Researcher: The target is the zinc-dependent sulfurtransferase SufU from Verrucomicrobiota, possibly just one domain of it, with this sequence: MEIEELYQEVILDHSRRPRNFGELPDAAVRVHGDNPACGDEIHLAVKFDAGGGLEDIKFTGRGCAISQASASLMTMKLKGKSRKEAVEMLHAFHDLVTNDAGDASKPLGDLRVMKGVRNFPQRVKCAMLPWRAVEQAFEQGAGEATVSTEPT

The starting minibinder is: PPEFFRLLTPEEQAALREFLNSDDPEDRRLARLAYDELRRAPGRHGGIWEWLMDIIMYRLRQRRR

Modeller: All structures here are computed, and every effect on binding is a judgement drawn from how a structure prediction model rates the interface, not a measurement.

Researcher: What happens with P25Q, E37L and D54V together in the binder?

Modeller: That candidate ranks lower than the start. In the starting binder, Glu37 on helix 2 forms a salt bridge with target Arg16, while Asp54 on helix 3 pairs with target Arg123 and rests against Phe120. Pro25 has no consistent contact. Leucine and valine cannot supply either charge pair, which is a plausible cause, but the complex is too uncertain to show new contacts or single out one mutation.

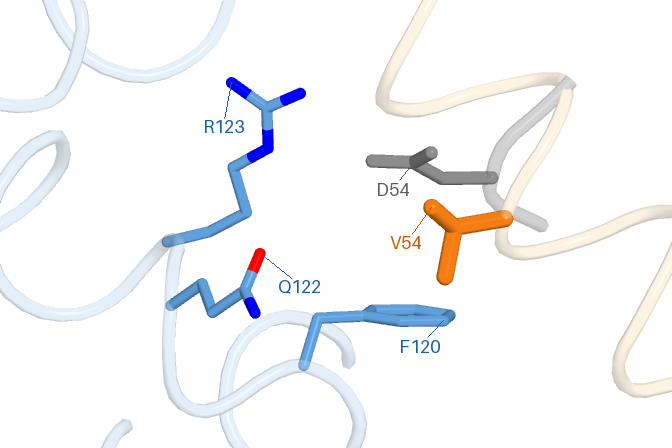
D54V is shown near target Phe120, Gln122 and Arg123, with the old side chain gray, the new one orange and target residues blue. In every panel, a dashed line is a polar contact in that particular model; the text follows the consensus of the predictions, so the two can differ.

Researcher: And Y58Q by itself?

Modeller: The predicted effect is negative. Tyr58, on binder helix 3, lies against target Asn119 and Phe120. With glutamine there, the binder has no reliable placement. I infer that the broad aromatic ring covers this patch better than a flexible polar chain can.

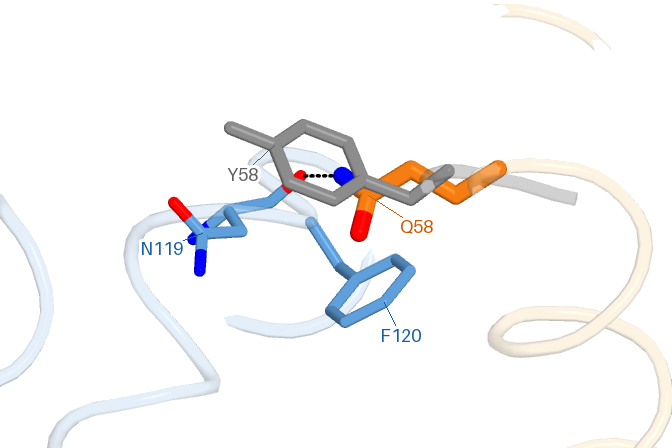
Y58Q is shown beside target Asn119 and Phe120.

Researcher: How does the combination of E37S, R40L and E50K fare?

Modeller: It ranks worse, again without a trustworthy binding pose. R40L removes a positive charge close to target Arg16, which might seem helpful, but E37S removes the acid that pairs with that same arginine. E50K puts a positive charge where the binder grazes target Arg123. Either of those two could outweigh any relief.

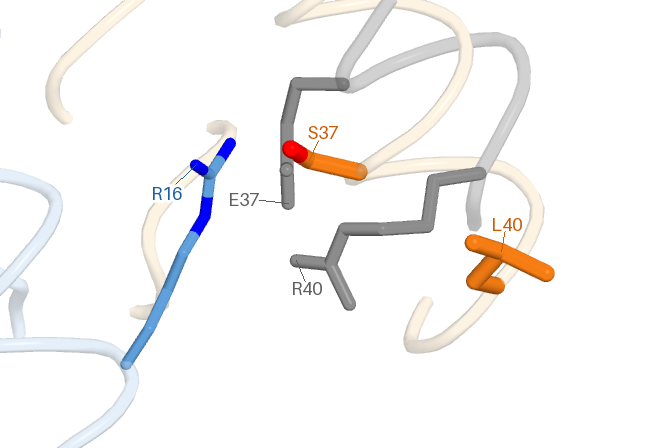
E37S and R40L are shown around target Arg16.

Researcher: What does I55G do?

Modeller: The modelled interaction gets weaker. Ile55, on binder helix 3, sits against target Gln8, and the glycine version cannot be placed with confidence. Glycine removes the side chain and also tends to loosen a helix, so either effect could be responsible.

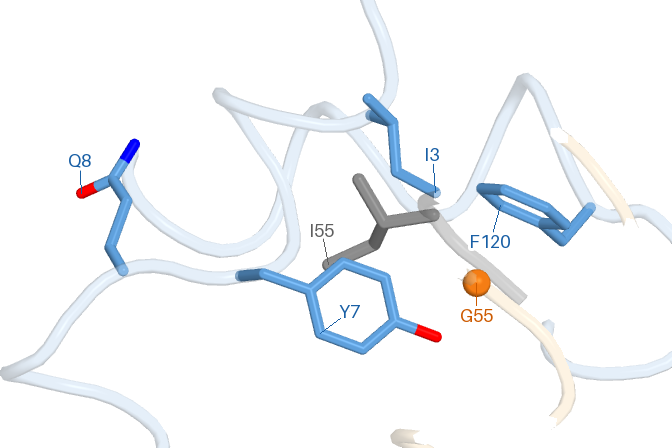
I55G is shown with target Ile3, Tyr7, Gln8 and Phe120.

Researcher: What about I55A, then?

Modeller: This is also predicted to be deleterious, and its pose is uncertain too. Alanine suits a helix well, so backbone flexibility is unlikely to be the whole story. Both small residues give up the bulk that meets target Gln8, suggesting that the position needs a larger side chain. The start is still the best design so far.

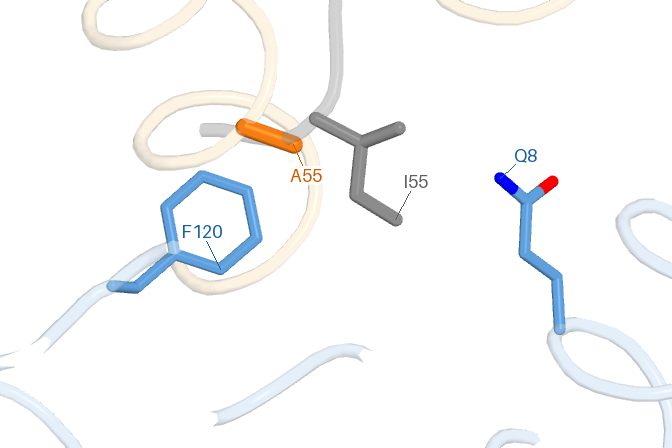
I55A is shown near target Gln8 and Phe120.

Researcher: What is the outcome of R29Y?

Modeller: It ranks higher and becomes the best design so far. Arg29, on binder helix 2, only brushes target Glu5 and Glu9. Tyrosine lies against both and makes hydrogen bonds to Glu9 and the backbone of Glu5. A ring with a polar tip seems to fit here better than a loosely engaged positive charge. Elsewhere, binder Glu26 no longer crowds the like-charged Glu5, Ile55 reaches target Ile3, and Trp51 loses contact with target Ile11.

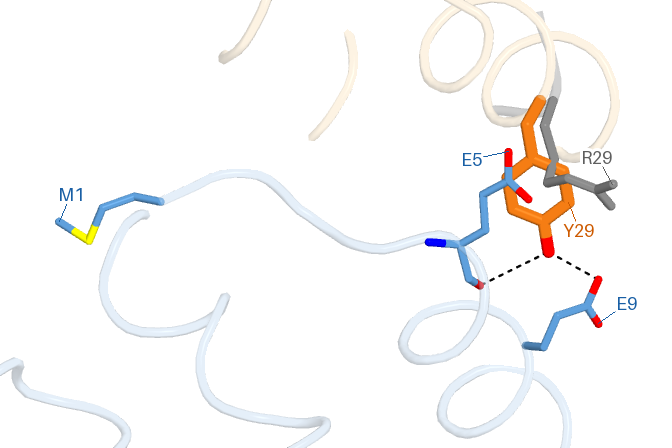
R29Y is shown with target Met1, Glu5 and Glu9.

Researcher: Suppose E26K, L33R and G47N are added to that.

Modeller: The modelled interaction gets stronger, and all three carry forward. Binder Glu26 only skims target residues Glu2 to Glu5, whereas Lys26 settles against Glu2. Leu33 lies on target Leu12, and Arg33 instead forms a salt bridge with Glu9. Position 47 goes from slight contact with target Cys64 and Ala65 to nothing consistent. Positive charge facing an acidic stretch is a reasonable explanation, but binder His45 also gains contacts with target Pro18, Phe21 and Gln68, and no mutation can take the credit alone.

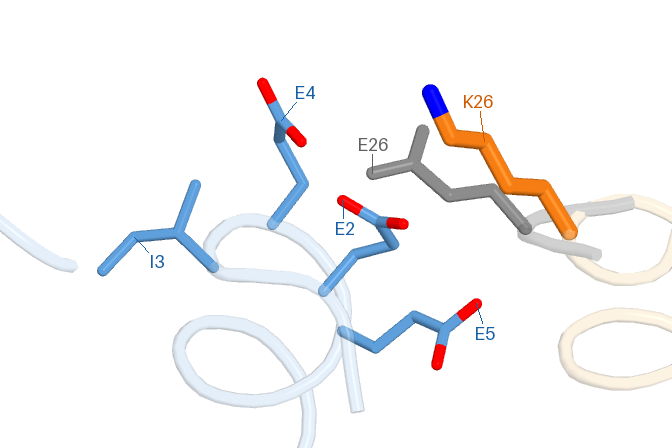
E26K is shown beside target Glu2, Ile3, Glu4 and Glu5.

Researcher: How does W49R compare?

Modeller: It is predicted to be neutral, so it is not kept. Neither tryptophan nor arginine at this helix 3 position makes lasting contact with the target. Binder His45 loses its hold on target Gln68, with no evident cost.

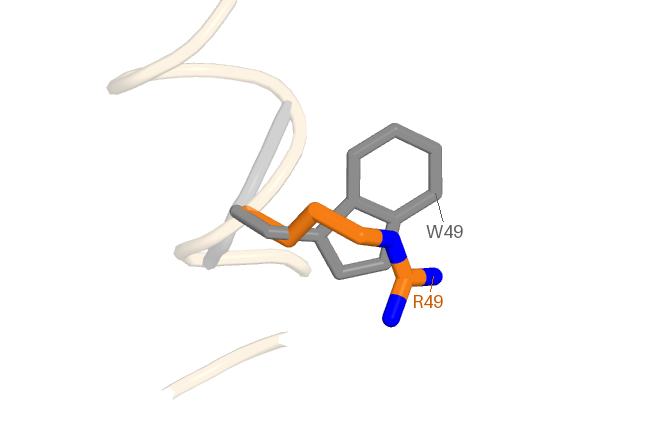
W49R is shown, with no target residue close enough to be drawn.

Researcher: What comes of E12Q, G46S and I55L?

Modeller: That candidate ranks better and is the new best design so far. Leu55 meets target Gln8 and Phe120, just as Ile55 does by this stage, keeping the bulk that glycine and alanine lack. Binder position 12, on helix 1, has no steady contact either way. In the binder's loop, Ser46 gives up the backbone hydrogen bond that Gly46 makes with target Gly63, and His45 loses its contacts with Pro18, Phe21 and Gln68. The contacts do not explain the gain.

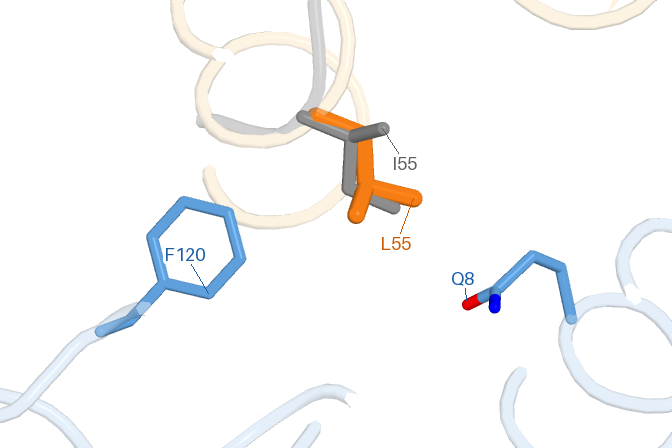
I55L is shown with target Gln8 and Phe120.

Researcher: What is the effect of E37R?

Modeller: It is predicted to be strongly deleterious. The salt bridge from binder Glu37 to target Arg16 gives way to two positive charges close together. Since this is the only mutation, it is good evidence that charge matters here, although it cannot separate the lost attraction from the added repulsion.

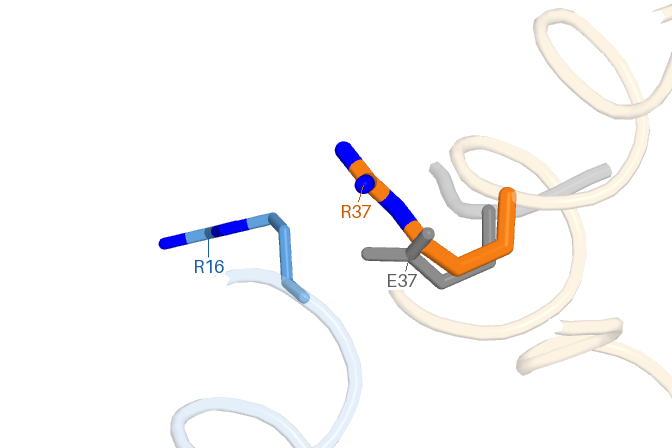
E37R is shown next to target Arg16.

Researcher: And Y29A?

Modeller: The modelled interaction gets much weaker. Alanine keeps none of the tyrosine's packing or hydrogen bonds with target Glu5 and Glu9. Farther off, binder Trp51 loses contact with target Val117, and Tyr58 loses a hydrogen bond to Asn119. Binder Lys26 gains a salt bridge with Glu5, and Trp51 leans on Gln8, but these do not compensate. Tyr29 appears to be an anchor.

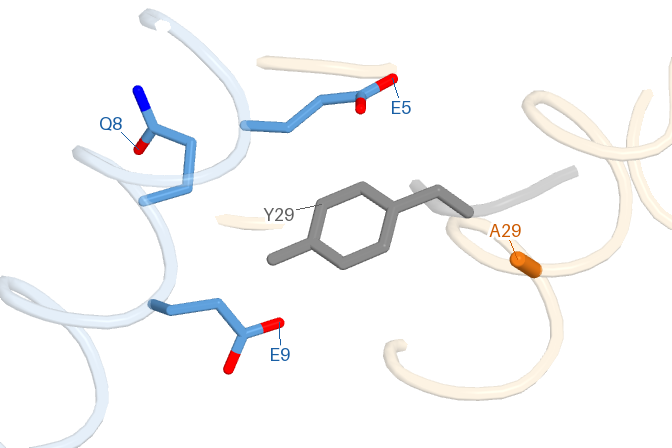
Y29A is shown with target Glu5, Gln8 and Glu9.

Researcher: Where does a candidate with E37S, E50D and L52I land?

Modeller: It ranks lower than the best design so far. Binder Ser37 cannot keep the salt bridge to target Arg16. Asp50 makes a hydrogen bond involving the backbone with target Arg123, which Glu50 hardly reaches, and Ile52 covers target Leu12 as Leu52 does. Binder Ile48 also slips off target Ser15, while a few contacts appear elsewhere. The missing salt bridge is my main suspect, though the three mutations are not separated.

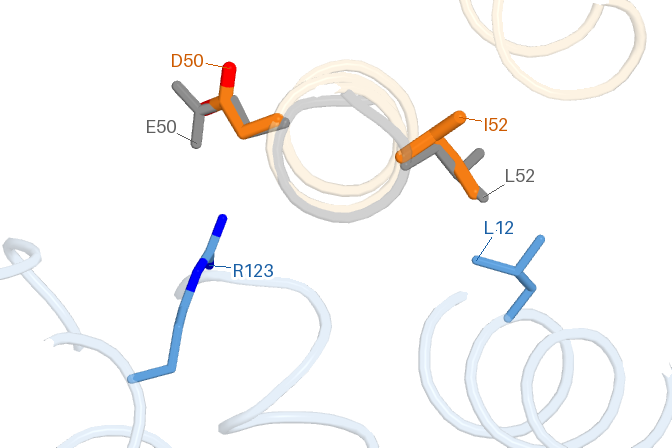
L52I and E50D are shown with target Leu12 and Arg123.

Researcher: What about Y29R, I48M and E50Q?

Modeller: The predicted effect is negative. Binder Arg29 forms a salt bridge with target Glu5, but gives up the tyrosine's packing and hydrogen bonds. Met48 lies against target Leu12, Ser15 and Arg16, as Ile48 does, and position 50 stays at the fringe of Arg123. Losing the tyrosine is the likeliest cause, given that it outranks arginine when that is the only difference.

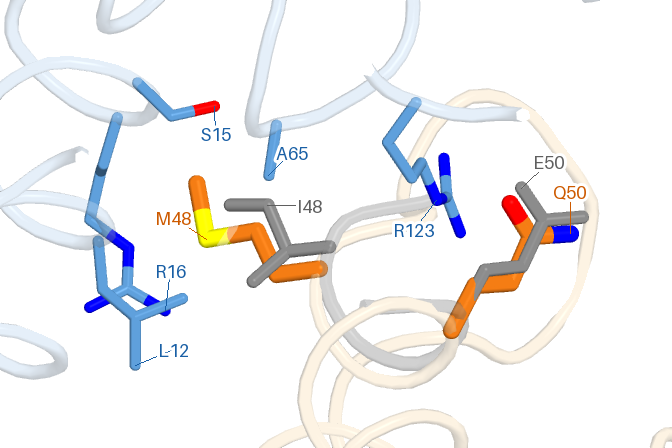
I48M and E50Q are shown with target Leu12, Ser15, Arg16, Ala65 and Arg123.

Researcher: How does I48N do alone?

Modeller: It is predicted to be beneficial and carries forward. Ile48, on binder helix 3, presses against target Leu12, Ser15 and Arg16. Asparagine keeps the Leu12 contact, drops the packing on the other two and hydrogen-bonds to Ser15. This patch is partly polar, so a small amide that can pair with the serine probably suits it better than a purely hydrophobic side chain.

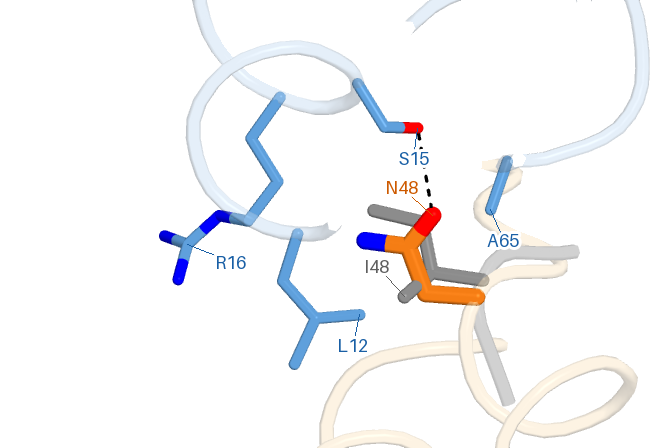
I48N is shown with target Leu12, Ser15, Arg16 and Ala65.

Researcher: What does W49R do on this background?

Modeller: Here it ranks higher, giving a new best design so far. Position 49 still has no steady contact with the target. However, binder Asn47 now hydrogen-bonds to the backbone of target Gly63 and nestles against Cys64 and Ala65. Binder Arg44 is no longer close to the like-charged target Arg16, while Trp51 loses contact with Val117. The benefit seems indirect, and since the same mutation is neutral earlier, it may depend on the mutations adopted in between.

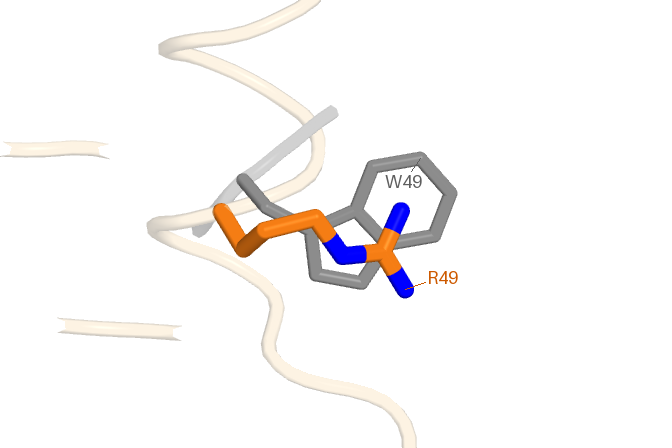
W49R is shown on the binder, with no target residue near enough to appear.

Researcher: What happens with E37Q, D54E and L55G?

Modeller: The candidate ranks far worse and has no dependable pose. Glutamine removes the binder's charge opposite target Arg16, and glycine removes the side chain lying on target Gln8 and Phe120. Glutamate keeps the charge with which Asp54 pairs with target Arg123, but lengthens its reach. The changes at 37 and 55 echo earlier losses, so this says little about D54E itself.

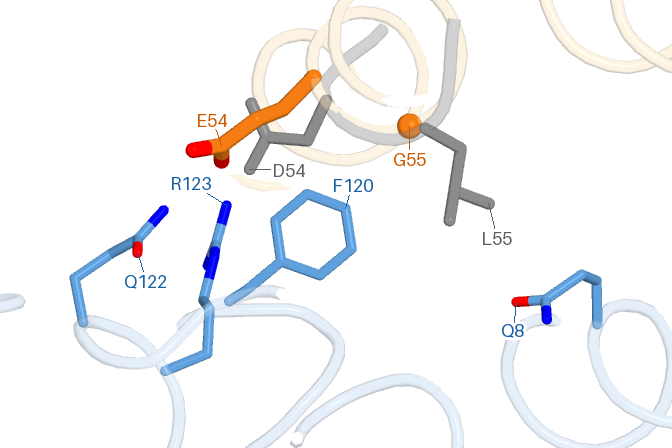
D54E and L55G are shown with target Gln8, Phe120, Gln122 and Arg123, with the variant laid onto the earlier design's pose.

Researcher: And P25S, R33H and Y58K?

Modeller: The predicted effect is strongly negative. Binder His33 only grazes target Glu9 and Leu12, losing the salt bridge that Arg33 makes with Glu9. Lys58 still lies against target Asn119 and Phe120 and adds a hydrogen bond to the Asn119 backbone, but lacks the ring. Position 25 just skims target Glu5 either way. Binder Glu50 also loses a salt bridge with target Arg123. The lost charge pairs and the lost ring could all contribute.

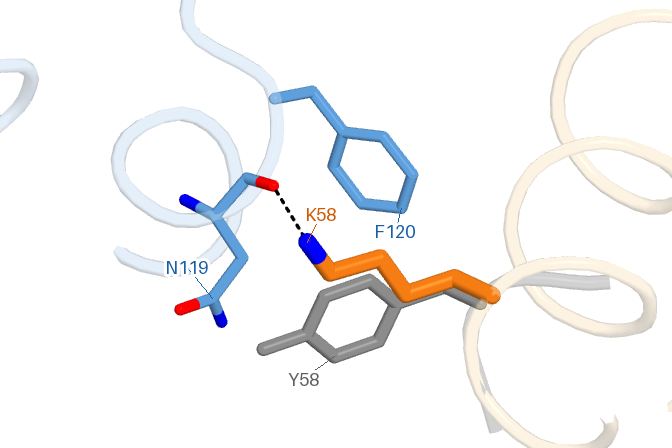
Y58K is shown beside target Asn119 and Phe120.

Researcher: Which design is best overall?

Modeller: The one carrying E12Q, E26K, R29Y, L33R, G46S, G47N, I48N, W49R and I55L. It ranks far higher than the start, and its interface is predicted with confidence. Its sequence is: PPEFFRLLTPEQQAALREFLNSDDPKDRYLARRAYDELRRAPGRHSNNREWLMDLIMYRLRQRRR

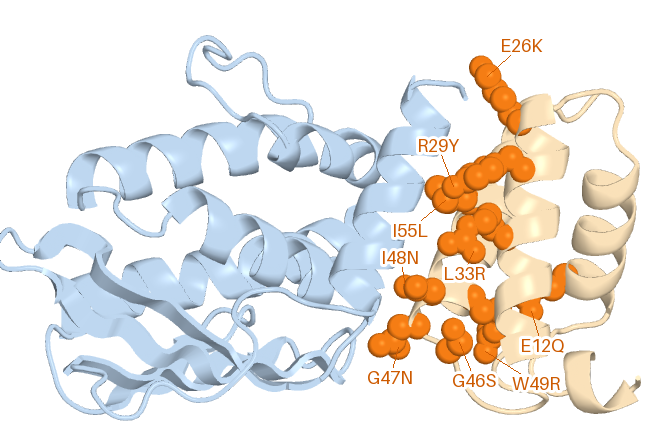
The whole final complex is shown with the target pale blue, the binder pale orange and side chains that differ from the start as orange spheres.

Researcher: So what does this target want from a binder?

Modeller: On binder helix 2, the predictions favor a tyrosine at 29, packing and hydrogen-bonding with target Glu5 and Glu9, and an acid at 37 facing target Arg16. Lys26 and Arg33 complement the target's acidic stretch, though their support comes only from combined mutations.

On helix 3, they favor a small amide at 48 for target Ser15, a bulky aliphatic residue at 55 against Gln8 and Phe120, and an aromatic ring at 58 over Asn119 and Phe120. Arg49 helps in one context, apparently indirectly. In the final model, binder Trp51 also hydrogen-bonds to target Gln8 and lies on Ile66 and Phe120, Leu52 covers Leu12, Asn47 meets the loop around Cys64, and Glu50 and Asp54 pair with Arg123. None of those five is tested alone.

The predictions argue against a positive charge at 37 and, less directly, a neutral residue there. They also disfavor shrinking 55 to glycine or alanine and giving up the ring at 29 or 58.